# Minibinder design against exodeoxyribonuclease VII small subunit

The target is the exodeoxyribonuclease VII small subunit from a Bdellovibrionales bacterium.

Target sequence: MAQAAKKDASFEKNFQMLEKLSNELQDNKVSIDELVPRIKEALGAIKVCKNVLKQTKSQLSEIGREFEEIETEFDSEEDNVEE

Starting binder: SKKVEKAVKKAEKLKKKYKKKAKKEKKKKSLEISGLAIPILDIALALARRFPELFLEVAEELFEIVEELEEEE

Backbone model:
Amino acid sequence: MAQAAKKDASFEKNFQMLEKLSNELQDNKVSIDELVPRIKEALGAIKVCKNVLKQTKSQLSEIGREFEEIETEFDSEEDNVEE
Amino acid sequence: SKKVEKAVKKAEKLKKKYKKKAKKEKKKKSLEISGLAIPILDIALALARRFPELFLEVAEELFEIVEELEEEE
Repeated sequence: MAQAAKKDASFEKNFQMLEKLSNELQDNKVSIDELVPRIKEALGAIKVCKNVLKQTKSQLSEIGREFEEIETEFDSEEDNVEE
Repeated sequence: SKKVEKAVKKAEKLKKKYKKKAKKEKKKKSLEISGLAIPILDIALALARRFPELFLEVAEELFEIVEELEEEE
């Protein structure tokens, strides 16, 4: 729970930063001198978001394998008991 | 230039693709990796409008990141 909430907060913060930069670029609020540092920050934010999603996908795959193990074992026992 | 035009058209096509994909995935109420692709492509398109030379420098990297997201789905 706490670990999942931490991942969500990190993703959300970085996702909002990406949206903010996109909006500021559209509004001509980013000078050329600031642009390269801002793009580097954006690339870092993209990496964080990508890593969170990759870890989430990996965790879901692990849960899926564990669920499949439980379902297989449960189905065998349930089939024998069920009327 | 023609290089910028090609990259802009690619970014626009990808953005349309992932917007359509994100709408379908929203119905499933699942975590959607494709949702991250949209702001990346929005940044790329915004750069192309105002800073086309910088856009060309980072476009391939941004496109590769989007492709990696699709493969991880």

Every structure and outcome here comes from computational prediction, not from laboratory measurement.

## Step 1: p.Ile65Ala/p.Glu68Asp

Two side chains in the binder's second helix are shortened. The starting design, which serves as the first template, has no reliable placement on the target, so neither has known contacts. Predicted binding is unchanged, and the placement stays uncertain.

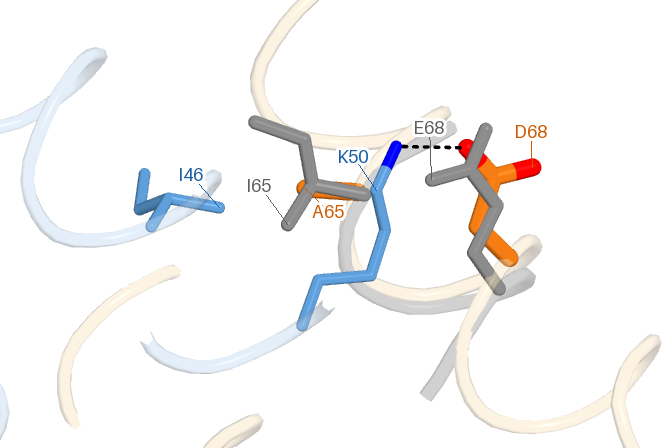
Binder p.Ile65Ala/p.Glu68Asp near target Ile46 and Lys50, with old side chains overlaid in gray, new ones in orange and target residues in blue. In every panel, a dashed line is a polar contact in that particular model; only those that persist from model to model count as bonds in the text.

## Step 2: p.Ala46Gly/p.Glu73Met

Ala46 in the binder's first helix loses its methyl group, and the terminal Glu73 becomes hydrophobic. Neither has an established partner. The pair is computed to be neutral and leaves the binding mode unresolved.

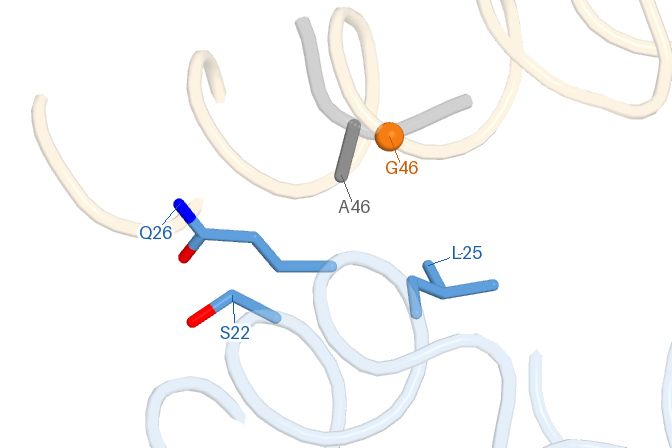
Binder p.Ala46Gly beside target Ser22, Leu25 and Gln26.

## Step 3: p.Leu47Tyr/p.Arg50Lys

Two first-helix residues without assignable contacts become an aromatic and a shorter base. The result is a predicted loss. With neither design placed reliably, contacts cannot explain it.

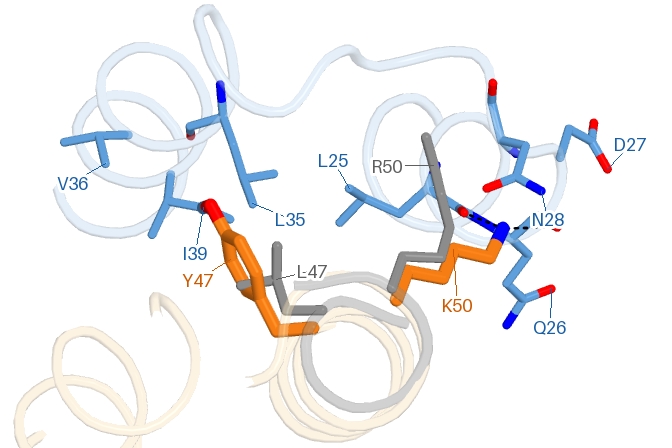
Binder p.Leu47Tyr/p.Arg50Lys near target Leu25, Asn28, Leu35 and Ile39.

## Step 4: p.Leu36His/p.Leu69His

One leucine in each binder helix, neither with known partners, becomes histidine. This is computed to be unfavorable. Polar rings may substitute poorly for hydrophobic side chains here, but there is no dependable structure to support the idea.

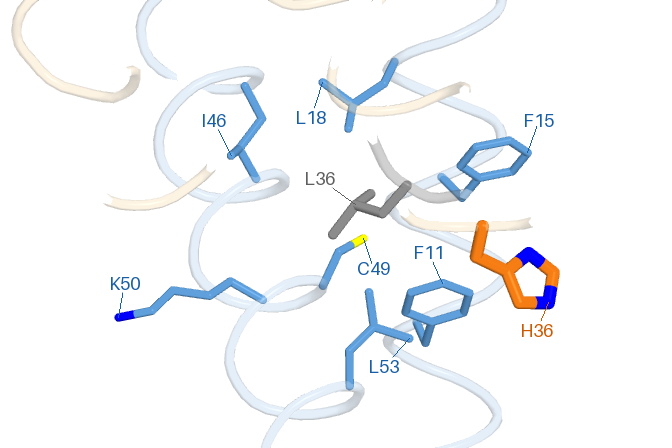
Binder p.Leu36His among target Phe11, Phe15, Cys49 and Leu53.

## Step 5: p.Arg50Gln

Binder Arg50, whose contacts are undefined, gives up its positive charge. The replacement is predicted to be harmless, though it brings no clearer binding mode.

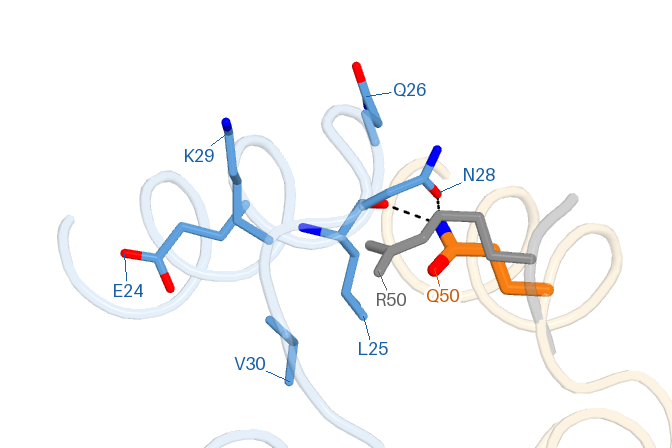
Binder p.Arg50Gln near target Leu25, Gln26 and Asn28.

## Step 6: p.Ile33Tyr/p.Arg50Ser

In the binder's first helix, Ile33 becomes aromatic and Arg50 small and polar; neither has a known partner. Predicted binding is unchanged. The complex remains too uncertain to show what either position prefers.

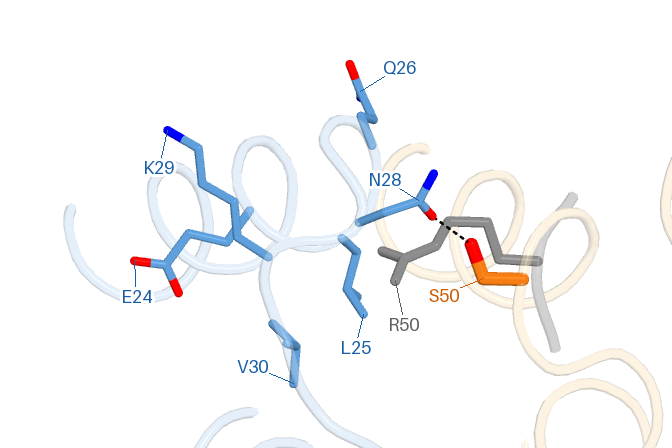
Binder p.Arg50Ser near target Leu25, Gln26 and Asn28.

## Step 7: p.Ile33Arg/p.Glu67Asp

Binder Ile33 now takes a charge, while Glu67 in the second helix is shortened. Their contacts in the template are unknown. There is no predicted gain or loss, and still no settled orientation.

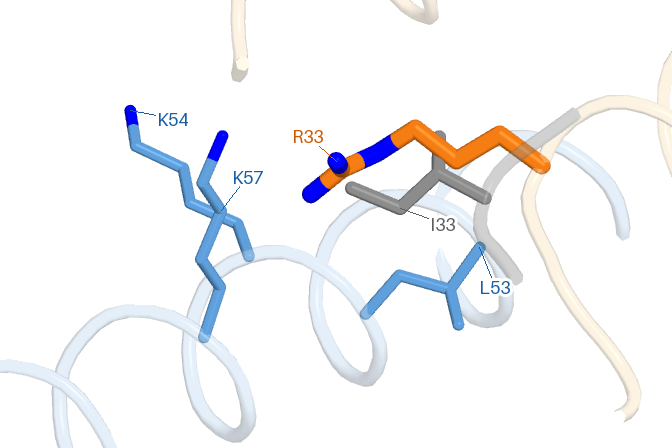
Binder p.Ile33Arg near target Leu53, Lys54 and Lys57.

## Step 8: p.Arg49Lys/p.Glu73Lys

Lysine replaces first-helix Arg49 and terminal Glu73 of the binder, both without assigned contacts. The pair is computed to be neutral, with docking still uncertain. The starting design remains the template.

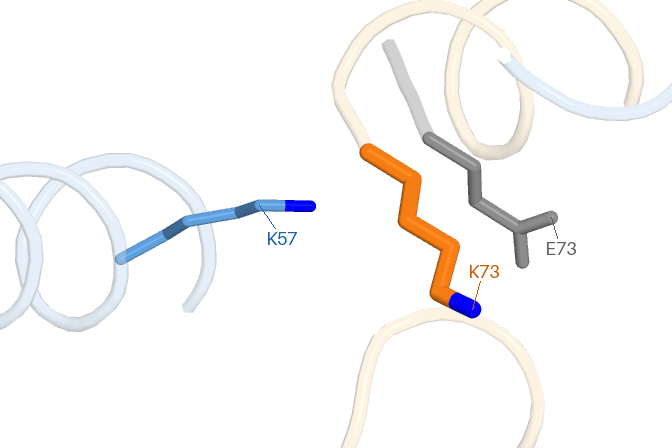
Binder p.Glu73Lys near target Lys57.

## Step 9: p.Pro39Val

Pro39 lies within the binder's first helix and has no defined partner. Replacing it with valine gives a large predicted gain, and this design becomes the template.

The binder now docks reliably, with Val39 against target Phe15 and Leu18. Proline lacks the backbone NH needed for helical hydrogen bonding, so removing it probably lets the helix lie more regularly along the target. Valine also offers a compact, nonpolar surface suited to these two hydrophobic residues. As the only replacement, it accounts for the gain.

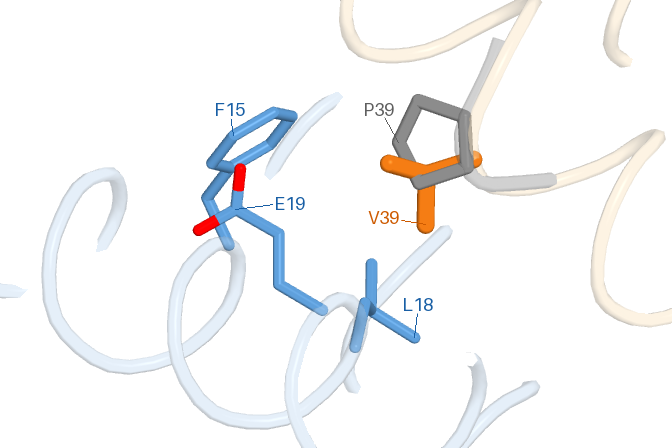
Binder p.Pro39Val beside target Phe15, Leu18 and Glu19.

## Step 10: p.Lys29Phe/p.Glu32Lys

Both positions lie in the binder's first helix. Lys29 rests against target Leu53 and Thr56 and hydrogen-bonds to the Leu53 backbone, while Glu32 touches target Phe11 and Leu53. Predicted binding is improved, and both replacements enter the template.

The binder shifts on the target. Phe29 gives up the hydrogen bond but covers more surface: target Leu53, Thr56, Lys57 and Leu60. Lys32 keeps the contacts of Glu32 and adds a salt bridge to target Asp8. Binder Lys15 and Lys19 also reach target Glu71, the latter through a salt bridge. Broader nonpolar contact and better charge pairing are both plausible causes, and their shares cannot be separated.

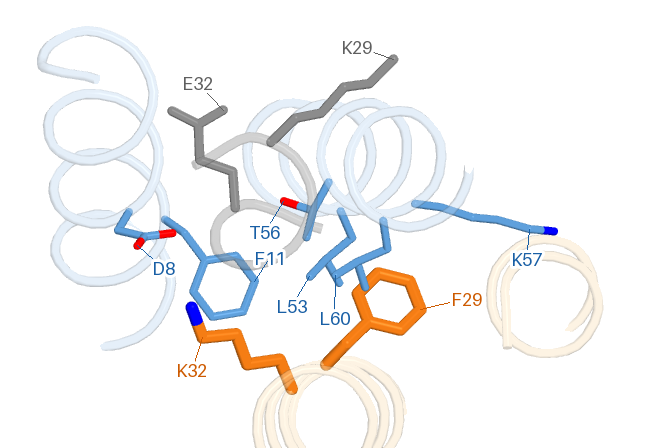
Binder p.Lys29Phe/p.Glu32Lys with target Asp8, Phe11, Leu53, Thr56, Lys57 and Leu60.

## Step 11: p.Leu31Ile

Leu31, in the binder's first helix, makes no lasting contact with the target. Its replacement is predicted to be harmless and is not kept. Ile31 likewise stays out of the interface, which probably explains the tolerance. Two outlying contacts lapse at no evident cost: binder Lys15 with target Glu71, and binder Glu72 with target Lys54.

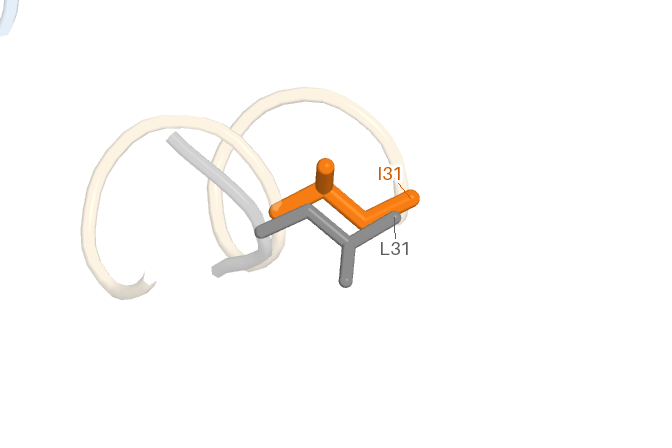
Binder p.Leu31Ile, with no target residue near enough to show.

## Step 12: p.Val4Ile/p.Leu69Phe

Binder Val4 has no regular target partner, and second-helix Leu69 only grazes target Lys50 and Leu53. The pair is computed to be unfavorable.

Ile4 remains outside the interface. Phe69 settles against target Lys50, but binder Ile33 loses target Leu53 and binder Glu72 no longer nestles against target Lys54. The ring may crowd its neighbors, although it is not tested alone.

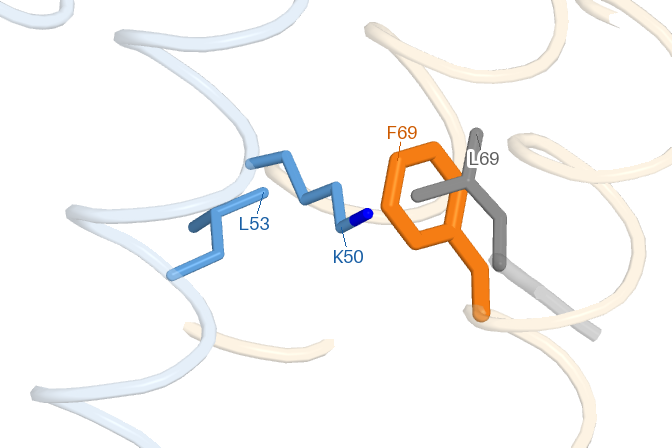
Binder p.Leu69Phe beside target Lys50 and Leu53.

## Step 13: p.Val4Asp/p.Lys19Arg

In the binder's first helix, Val4 is clear of the target, while Lys19 lies against target Glu71 and forms a salt bridge with it. Predicted binding is unchanged, and the template stands. Asp4 finds no partner, and Arg19 merely brushes target Phe67 and Glu71. The salt bridge therefore seems dispensable.

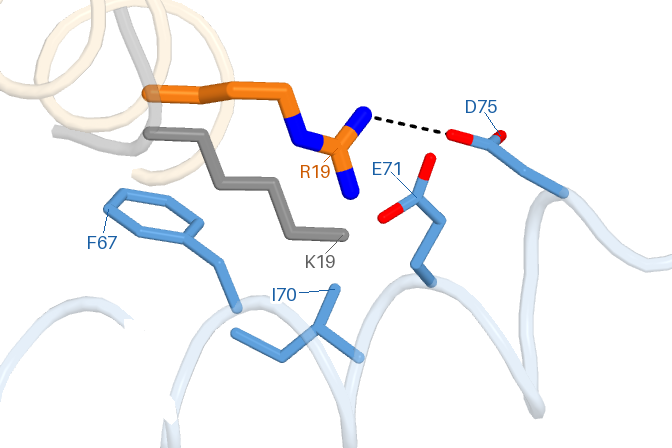
Binder p.Lys19Arg near target Phe67, Ile70, Glu71 and Asp75.

## Step 14: p.Lys19Gly/p.Ile40Leu

Binder Lys19, paired with target Glu71, loses its side chain. Further along the same helix, Ile40, which touches target Ile46, becomes its isomer. A large predicted loss follows.

Gly19 has no lasting contact, Leu40 still meets target Ile46, and binder Glu72 again slips off target Lys54. Given step 13, the missing salt bridge is an unlikely explanation. Glycine may weaken the helix, or leucine may fit less well; the contacts do not decide between them.

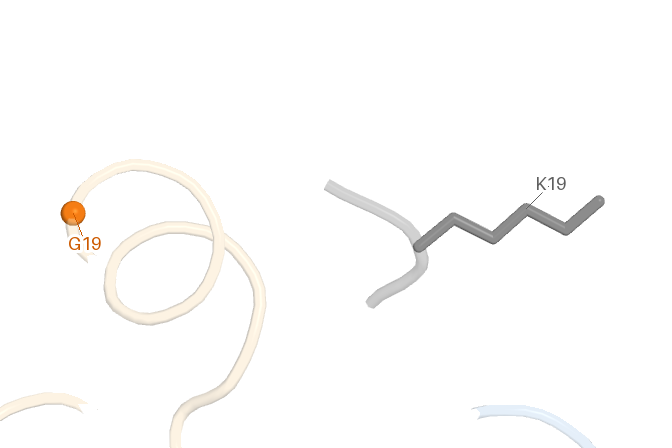
Binder p.Lys19Gly, with no target residue within drawing range.

## Step 15: p.Val39Trp/p.Glu61Lys

In this template, binder Val39 touches target Phe15, Leu18 and Glu19, and second-helix Glu61 forms a salt bridge with target Lys47. The replacements are predicted to be very harmful.

The binder no longer has a reliable placement. Tryptophan may be too bulky for the space valine fills, and Lys61 would put a positive charge near a target lysine. Either or both could be responsible.

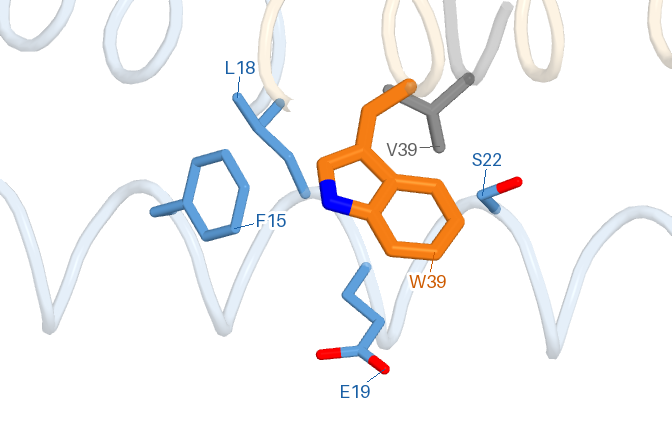
Binder p.Val39Trp beside target Phe15, Leu18, Glu19 and Ser22.

## Step 16: p.Phe29Ser/p.Val39Tyr

Binder Phe29 covers target Leu53, Thr56, Lys57 and Leu60, while Val39 sits against target Phe15, Leu18 and Glu19. Predicted binding is greatly reduced.

Ser29 loses the whole patch. Tyr39 keeps valine's partners, but the binder shifts, breaking its salt bridges to target Asp8 and Glu71. Binder Asp42 gains a hydrogen bond to target Gln26 and binder Ile65 reaches target Lys50, without making up the difference. Too little side chain at 29 and too much at 39 may both contribute.

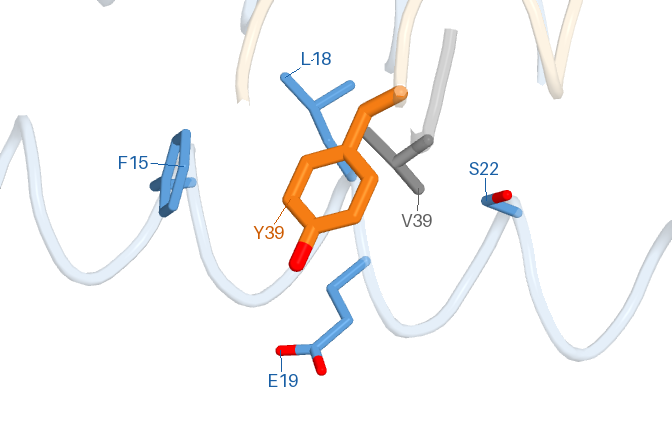
Binder p.Val39Tyr beside target Phe15, Leu18, Glu19 and Ser22.

## Step 17: p.Ile65Thr/p.Glu72Leu

In the binder's second helix, Ile65 touches target Ile46. Glu72 lies against target Lys54 and Lys57, holding Lys57 through a salt bridge and a backbone hydrogen bond. The pair is computed to be favorable and joins the template.

Thr65 still meets target Ile46. Leu72 gives up the salt bridge but keeps the hydrogen bond and contact with both lysines, and adds target Leu53. Binder Glu68 gains a salt bridge to target Lys54. Meanwhile, binder Lys19 loses its salt bridge, binder Phe51 leaves target Ile32, and binder Glu71 loses its backbone hydrogen bond to target Lys57. Leucine plausibly suits the nonpolar surface formed by Leu53 and the lysine stems, though Thr65 may share the credit.

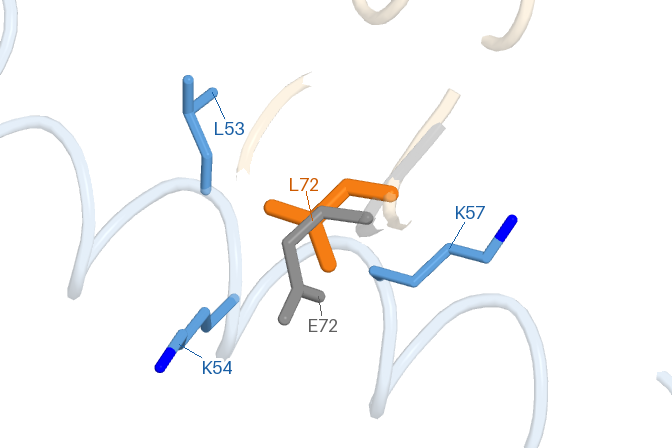
Binder p.Glu72Leu against target Leu53, Lys54 and Lys57.

## Step 18: p.Ile40Ala/p.Glu61Arg

Binder Ile40 touches target Ile46, and binder Glu61 now rests against target Leu43. The outcome is a predicted loss.

Ala40 hardly reaches Ile46, while Arg61 keeps the Leu43 contact. Binder Phe51 and Leu62 pick up target Ile32 and Leu43, respectively, but binder Ile33 loses target Leu53 and the salt bridge from binder Glu68 to target Lys54 breaks. A gap left by alanine is a likely cause, and the charge reversal at 61 may add to it.

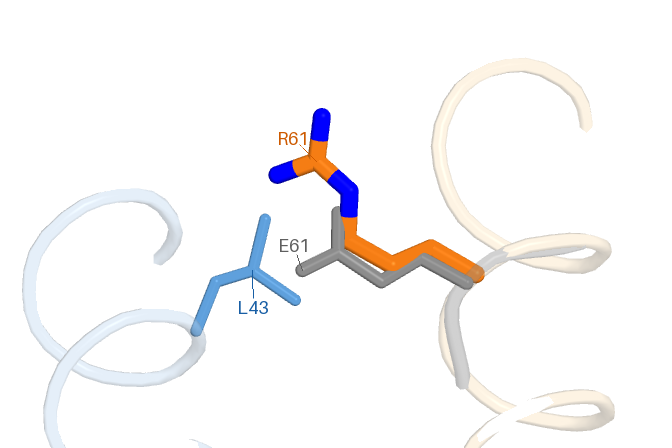
Binder p.Glu61Arg beside target Leu43.

## Step 19: p.Phe29Leu/p.Leu54Glu

Binder Phe29 spans target Leu53, Thr56, Lys57 and Leu60, and second-helix Leu54 touches target Leu35 and Ile39. Predicted binding is unchanged, so the template is retained.

Leu29 keeps all four partners, suggesting that an aromatic ring is not required. Glu54 keeps only Leu35. Binder Tyr18 and Glu25 reach target Phe67 and Leu60, respectively, and binder Lys19 regains its salt bridge to target Glu71, which may offset the lost contact.

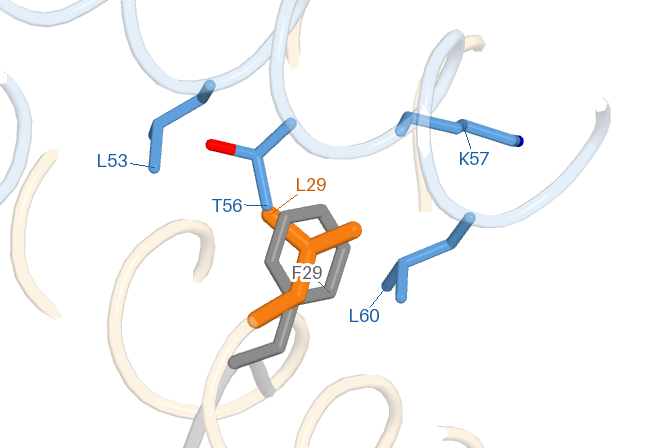
Binder p.Phe29Leu against target Leu53, Thr56, Lys57 and Leu60.

## Best design and what the predictions favor

The best design comes from step 17 and carries p.Lys29Phe/p.Glu32Lys/p.Pro39Val/p.Ile65Thr/p.Glu72Leu. Its interface is modelled with confidence, and predicted binding is greatly improved over the start.

Final binder: SKKVEKAVKKAEKLKKKYKKKAKKEKKKFSLKISGLAIVILDIALALARRFPELFLEVAEELFETVEELEELE

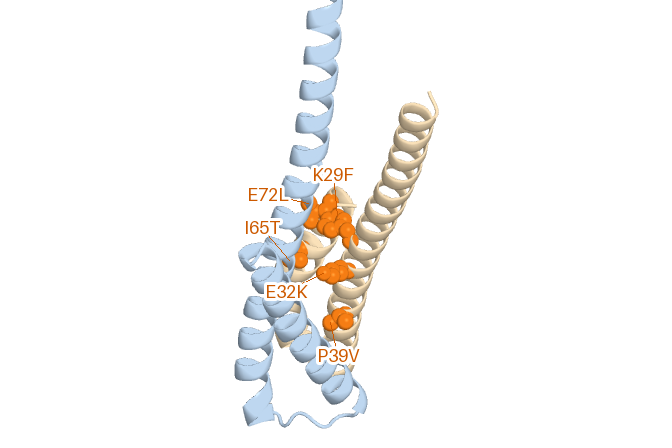
The final complex, with the target in pale blue, the binder in pale orange and side chains that differ from the start as orange spheres.

The predictions favor a regular first helix with a mostly hydrophobic face. The clearest preference is at binder position 39, where compact valine, in place of proline, meets target Phe15 and Leu18. Along that face, Ile33 meets target Leu53, Leu36 meets target Cys49, and Ile40 meets target Ile46. Binder Ile43 and Ala46 cover target Leu25, and binder Leu47, Phe51 and Leu54 cover target Leu35 and Ile39.

Around target Leu53, the favored binder residues are sizeable and nonpolar: phenylalanine or leucine at 29, and leucine at 72. Polar contacts flank this surface, with binder Lys32 paired to target Asp8, binder Glu68 to target Lys50 and Lys54, and binder Arg50 hydrogen-bonded to target Asn28. Binder Glu61 and Thr65 rest against target Leu43 and Ile46. The salt bridge to target Glu71 appears optional.

Besides proline at 39, the predictions argue against large aromatics at 39 or 69, serine at 29, glycine at 19, alanine or leucine at 40, and a positive charge at 61. These further cautions all come from paired replacements, so each is less certain than the preference for Val39.